Scientist: The surface this binder covers is mostly helical, with hydrophobic side chains bordered by charged ones. It belongs to a STAS domain-containing protein from Streptomyces.

The target's sequence is MTVDPHHPSRSAPVTIAEADERHAVLAFAGDLDAPALGVLEELLLDPRLRRPGAWTLDMGDLTHIDLACAYALLRAVTRAPEPAVLTVRGARPAVHRTLRHAGLDTVATFVA

The starting design, a three-helix minibinder of 63 residues, is NAAEEEEEAEEDDAYVEQLLAGTSKEALRDILEFLKEFIKNNPGVSPRFRRGYRKLYRRVRRQ

Computed backbone of the complex, before any changes:
């Protein structure tokens, strides 16, 4: 109902919110910068991401991403087997700009 | 459009400086190796993307 003492996104700027054989949703929140790089790279190796052919990167709560993390994201999504469909949802203008600079627009569709 | 190109070059320089300041030499080498393969596998990437890669490559090699 009201209180969620498990607001776990406090310590996890990226999580796998959903994953099944067809779809994965990655939820991003807060800042993805140098301290988060190792956590991001480990998450992107999770076996649950190897099966789905469609990924949604939900960035509605993401306030900042630095370029090293954006490249780590590009590397993960272009690693075989790569998703046939990649969607970035809700990226704020500054985040979108960094992701575009990193080349993510080559492989992803950006939606509101 | 010389004004747009200058603005892009300034943005690209700022991104390279950010990356060099905050990223270990090992991670920078890994990024460059990945980008080299990415460009090889995606020949349609923009000219700006290729210029950004070359800019980063030159800066990392000078370190």
């Amino acid at each position: 109902m009201t209180v969620d003492p498990h607001h776990p996104s406090r310590s996890a700027p990226v999580t796998i919110a959903e994953a099944d054989e067809r779809h994965a949703v990655l939820a991003f929140a807060g800042d993805l910068d140098a301290p988060a790089l190792g956590v991001l790279e480990e998450l992107l190796l999770d076996p649950r991401l190897r099966r789905p052919g469609a990924w949604t990167l939900d960035m509605g709560d993401l306030t900042h991403i630095d370029l090293a993390c954006a490249y780590a994201l590009l590397r993960a999504v272009t690693r075989a087997p790569e998703p046939a469909v990649l969607t970035v949802r809700g990226a704020r203008p500054a985040v979108h700009r960094t992701l575009r600079h990193a080349g993510l627009d080559t492989v992803a569709t950006f939606v509101a | 459009n010389a004004a747009e190109e200058e603005e892009e070059a300034e943005e690209d320089d700022a991104y390279v400086e950010q990356l060099l300041a905050g990223t270990s030499k090992e991670a920078l080498r890994d990024i460059l190796e990945f980008l080299k393969e990415f460009i090889k596998n995606n020949p349609g990437v923009s000219p700006r993307f290729r210029r950004g890669y070359r800019k980063l490559y030159r800066r990392v090699r000078r370190q």

How do they meet?

Colleague: The binder's first helix lies against target L67, A68, T98 and H101. Its second covers target A68, Y71, L74, R75 and T78, and its third reaches target A102 and G103. All the structures and changes in binding here are computed predictions, with nothing measured in a laboratory. Each candidate is built on the best design so far, the incumbent, and compared with it.

Scientist: What does Q18→M do in the binder's first helix?

Colleague: The modelled interface deteriorates sharply. Glutamine grazes target D66 and L67, while methionine makes no lasting contact. A polar group may suit this edge better, but such light contacts hardly explain the size of the loss.

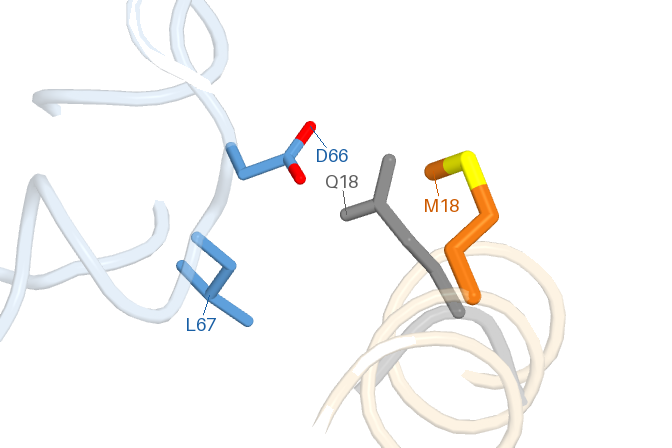
Q18→M beside target D66 and L67, with the old side chain gray, the new one orange and target residues blue. Dashes in these pictures mark polar contacts in a single prediction; the description keeps to bonds found in a majority of the models.

Scientist: And G22→P, at the end of that helix?

Colleague: It comes out far behind in the prediction. Proline rests against target A34, which glycine only brushes. It also restricts the backbone, which may cost more than the contact gains where the chain turns.

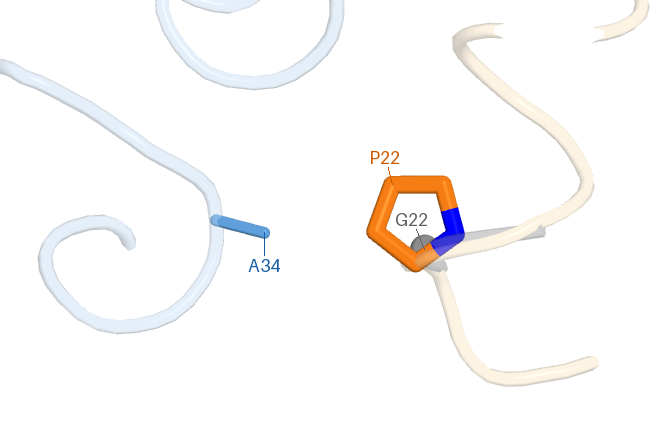
G22→P beside target A34.

Scientist: What about L19→R/F34→V/N42→L, spanning the first two helices and a loop?

Colleague: That candidate falls far behind, with no reliable placement on the target. Binder L19 originally sits against target L67 and A68, and binder F34 against target L74 and R75, while binder N42 has no regular partner. Charging one hydrophobic contact and shrinking another could both hurt, but their effects cannot be separated.

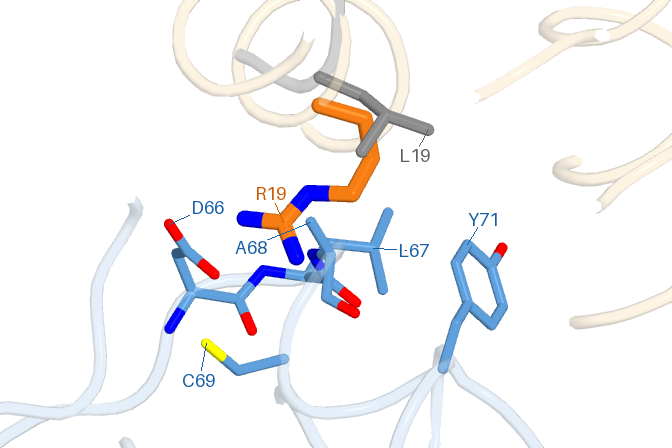
L19→R overlaid on the earlier pose, near target L67, A68 and Y71.

Scientist: How does D12→Y fare in the first helix?

Colleague: The modelled interface deteriorates badly. Both side chains touch target H101, but tyrosine trades aspartate's hydrogen bond to it for one to target Y71, and binder E11 bonds to H101 instead. The contacts offer no clear reason for the loss.

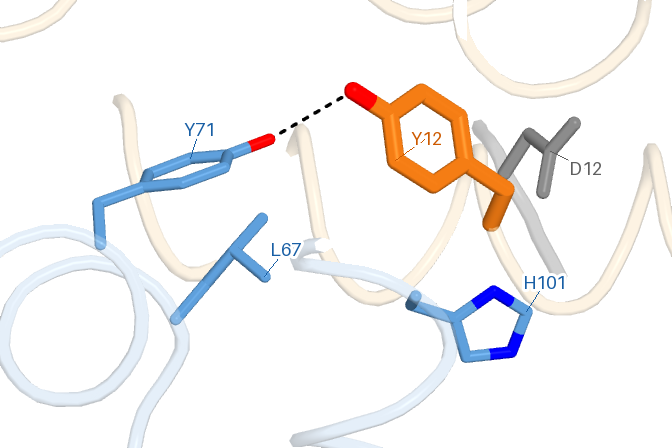
D12→Y among target L67, Y71 and H101.

Scientist: In the third helix, what happens with F49→Y?

Colleague: It lands far behind in the prediction. Phenylalanine nestles against target A102 and G103, whereas the tyrosine version has no dependable pose. Perhaps the added hydroxyl lacks room or a hydrogen-bonding partner.

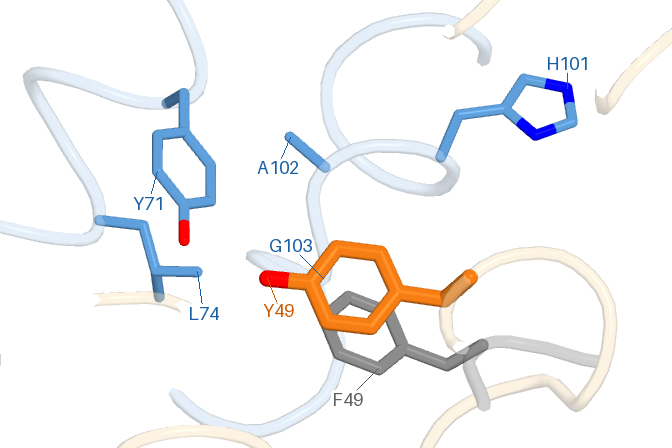
F49→Y near target L74, A102 and G103.

Scientist: And F49→W?

Colleague: Also far behind, with the binder's position again uncertain. Tryptophan stays aromatic, but its double ring may not fit where phenylalanine meets those small target residues.

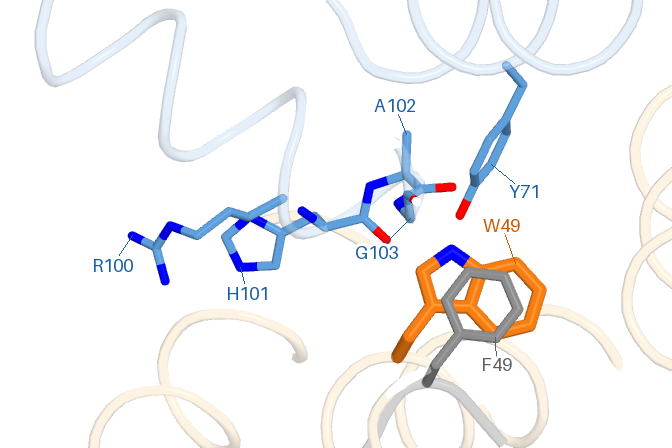
F49→W near target H101, A102 and G103.

Scientist: What does L19→W do in the first helix?

Colleague: The modelled interface deteriorates. Tryptophan keeps leucine's contacts with target L67 and A68, reaches Y71 and hydrogen-bonds to D66, while binder V16 gains target H101. The extra contacts bring no benefit, possibly because the bulk is awkward to accommodate.

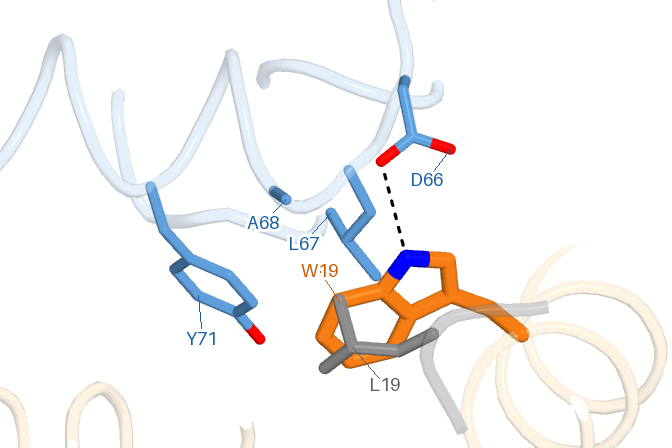
L19→W among target D66, L67, A68 and Y71.

Scientist: And L28→K, in the second helix?

Colleague: It comes out ahead in the prediction and replaces the starting design as incumbent. Neither residue consistently touches the target, and binder L19 loses its contact with target A68, so the contacts do not explain the gain. Lysine may simply suit a position exposed to water.

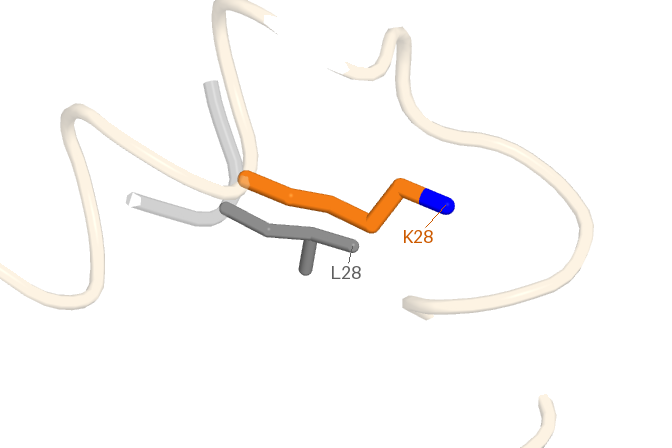
L28→K, with no target residue close enough to draw.

Scientist: With K28 carried forward, what does Y15→E do in the first helix?

Colleague: The modelled interface deteriorates greatly. Tyrosine lies against target L67, T98 and H101 and hydrogen-bonds to T98. Glutamate instead forms a salt bridge with target R97 and a hydrogen bond with H101. The binder shifts, and its Q18 loses target D66 and L67, suggesting that the ring helps seat this design.

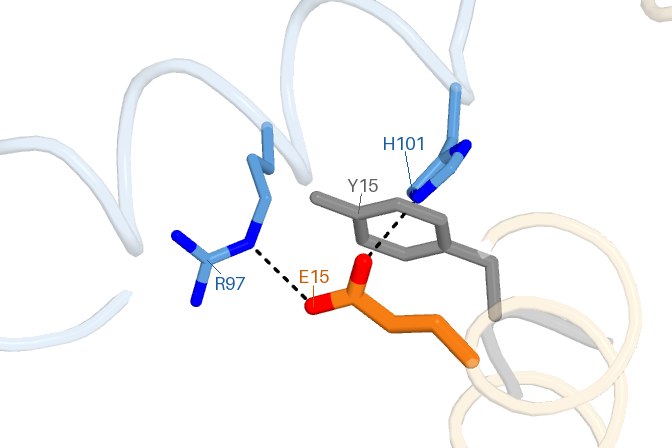
Y15→E near target R97 and H101, with the old binder overlaid on the new pose.

Scientist: What about T23→Y, in the loop after that helix?

Colleague: This candidate trails the incumbent by a wide margin. Threonine only skims target A68, and with tyrosine the prediction settles on no trustworthy arrangement, leaving the cause unclear.

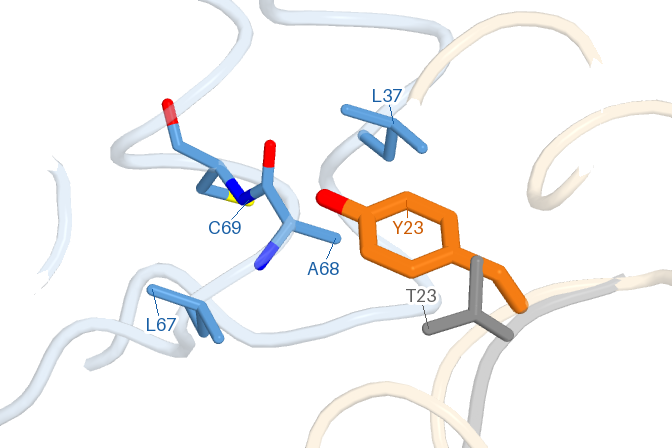
T23→Y overlaid on the earlier pose, near target L37, L67, A68 and C69.

Scientist: And A27→K, in the second helix?

Colleague: It comes out far behind. Alanine scarcely reaches target L37, whereas lysine lies along it and forms a salt bridge with target E41. Meanwhile, binder L19 exchanges target Y71 for A68. The new pairing looks chemically sensible and does not account for the setback.

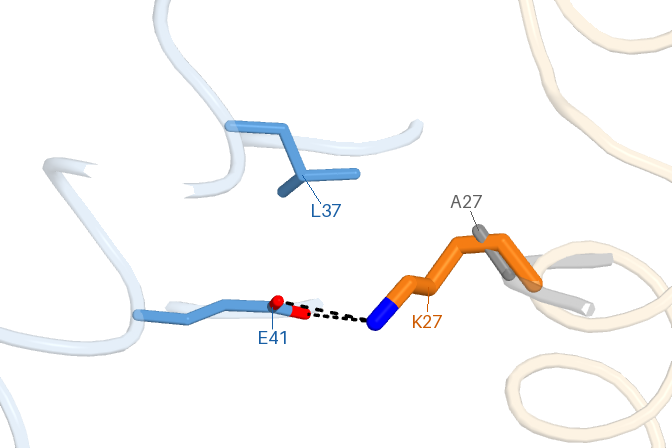
A27→K beside target L37 and E41.

Scientist: Further along that helix, how does D30→E fare?

Colleague: The modelled interface deteriorates steeply. Both acids make only glancing contact with target R75, yet the binder moves. Since the charge is unchanged, the extra length may be what disturbs the fit.

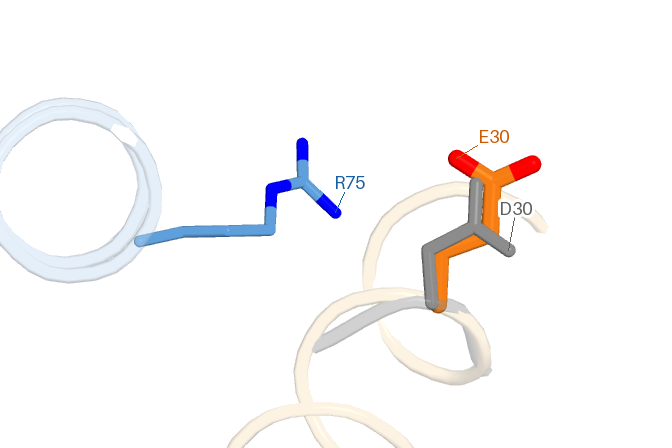
D30→E beside target R75.

Scientist: What happens with D12→I/T23→Y/A27→K?

Colleague: The modelled interface improves, and all three join K28 in the new incumbent. Isoleucine keeps aspartate's contact with target H101. Binder Y23 spreads across target A34, L37, D66 and A68, hydrogen-bonding to D66 and the backbone of A34. Binder K27 meets target L37 and pairs with E41, and binder L19 regains target A68.

T23→Y and A27→K each lose alone, so they may support each other around target L37, or depend on I12. No candidate isolates D12→I, so the credit belongs to the combination.

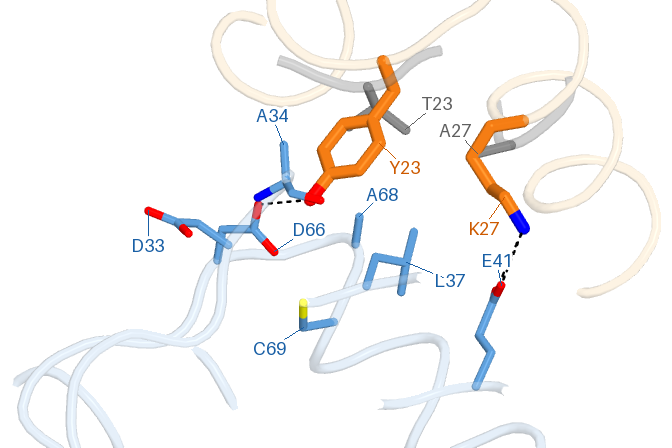
T23→Y/A27→K among target A34, L37, E41, D66 and A68.

Scientist: From there, what does F34→L do in the second helix?

Colleague: It drops far behind in the prediction, with no convincing pose. Phenylalanine lies against target L74 and R75. Leucine is hydrophobic too, so the ring's reach and flat face probably matter.

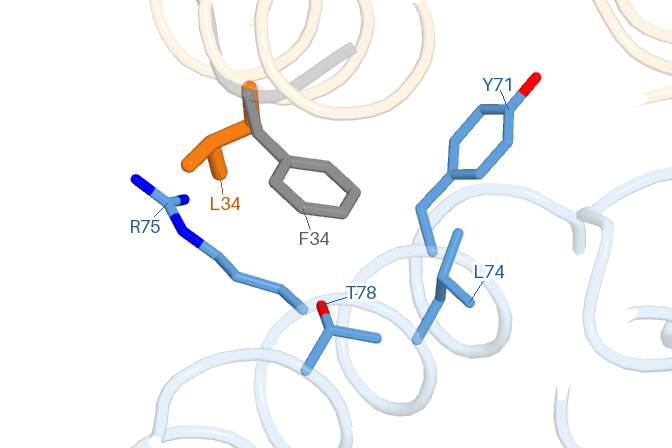
F34→L overlaid on the earlier pose, near target Y71, L74, R75 and T78.

Scientist: And Y15→F/Y23→T/K27→S?

Colleague: Far behind as well, and the binder cannot be placed with confidence. These mutations remove a hydroxyl near target T98, the loop's ring between target A34 and D66, and the charge paired with target E41. Dismantling the loop's network is a plausible cause, though no single mutation can be blamed.

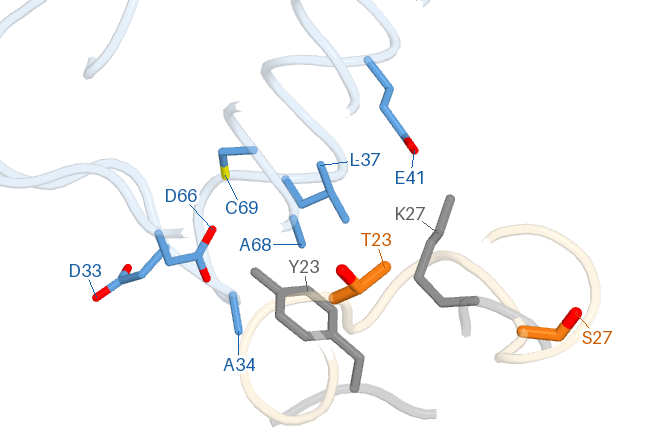
Y23→T/K27→S overlaid on the earlier pose, near target A34, L37, E41 and D66.

Scientist: What does Y15→E do on the current incumbent?

Colleague: It comes out ahead in the prediction and is carried forward. Glutamate retains tyrosine's contacts with target L67, T98 and H101 and adds hydrogen bonds to T98 and H101. Binder E8 also takes over from E11 in bonding to target H101. Earlier, this mutation shifts the binder and loses heavily. Perhaps I12, Y23 and K27 together now hold the pose, letting glutamate bond in place.

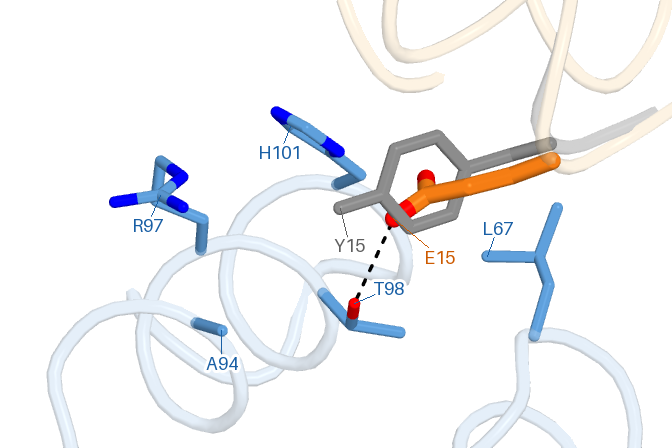
Y15→E among target L67, R97, T98 and H101.

Scientist: How about L19→H/F34→W/F38→Y, across the first two helices?

Colleague: The modelled interface deteriorates severely. Histidine keeps target L67 but gives up leucine's A68 and Y71 for D66 and T98. The larger rings retain their target partners, L74 and R75 for binder W34, and L74 and T78 for binder Y38. Binder E8 loses target H101. Extra polarity and bulk may suit this hydrophobic patch poorly, but the individual effects are unresolved.

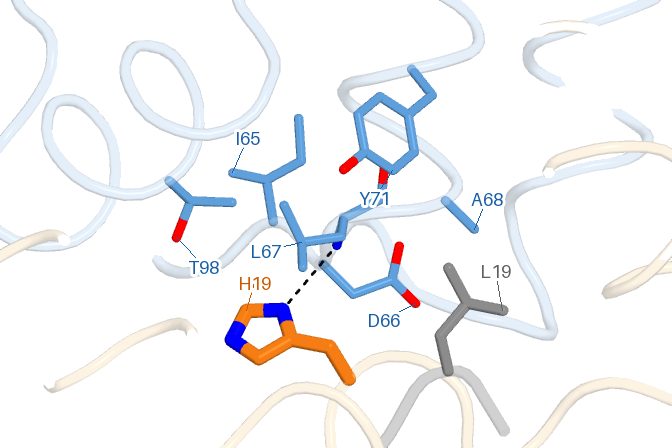
L19→H among target D66, L67, A68, Y71 and T98.

Scientist: And E11→Y, in the first helix?

Colleague: It comes out about level, so the incumbent stays. Glutamate's salt bridge with target R97 gives way to a ring resting against that arginine, and binder R48 gains target H101. The new contacts may offset the lost charge pair.

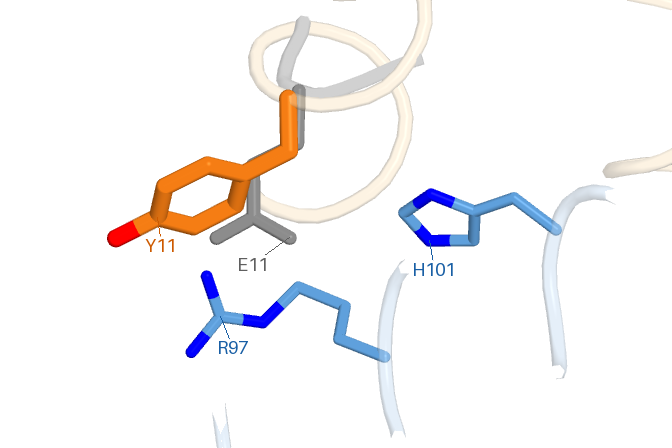
E11→Y beside target R97 and H101.

Scientist: What does F49→L do in the third helix?

Colleague: The candidate ends up far behind, without a reliable pose. In the incumbent, phenylalanine touches target L74, A102 and G103, and leucine may be too small to span them.

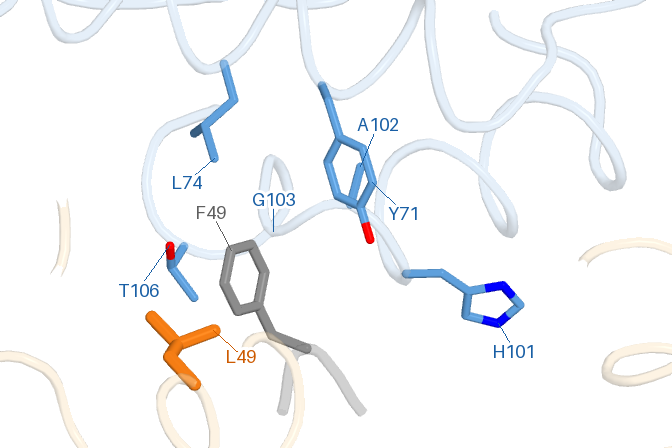
F49→L overlaid on the earlier pose, near target L74, A102 and G103.

Scientist: Which design is best overall?

Colleague: The one carrying D12→I/Y15→E/T23→Y/A27→K/L28→K. It comes out far ahead of the start, with a confidently predicted interface.

Its sequence is NAAEEEEEAEEIDAEVEQLLAGYSKEKKRDILEFLKEFIKNNPGVSPRFRRGYRKLYRRVRRQ

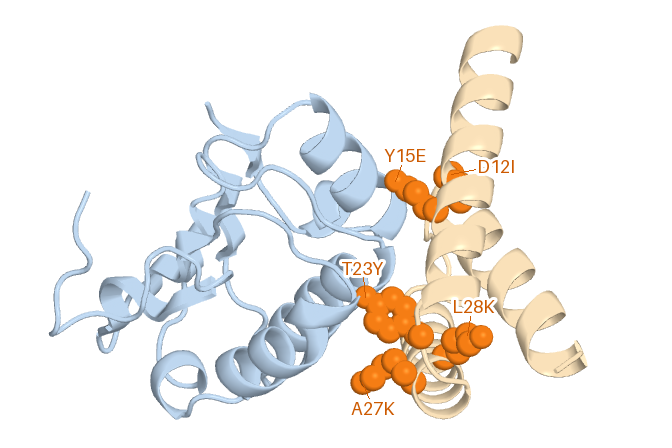
The final complex, with the target pale blue, the binder pale orange and side chains that differ from the start as orange spheres.

Scientist: So what does this target want from a binder?

Colleague: The predictions favor a hydrophobic center, with binder L19, I31 and L35 around target L67, A68 and Y71, and binder F34, F38 and F49 around target L74. Phenylalanine beats leucine at binder position 34, and leucine, tyrosine and tryptophan at 49. The case for I31 and L35 rests on contacts alone, and F38 is never changed by itself.

At one edge, they favor binder Y23 bonding to target A34 and D66 and binder K27 pairing with target E41, introduced together with I12. At the other, binder E15 bonding to target T98 and H101 is favored only once those three are present. Lysine is preferred to leucine at binder position 28, off the interface, and position 11 accepts glutamate or tyrosine.

They disfavor resizing the central side chains or making them more polar, as well as methionine at binder position 18, proline at 22, tyrosine at 12 and a longer acid at 30. Added contacts alone are a poor guide here, because a mutation's predicted value can depend on the rest of the binder.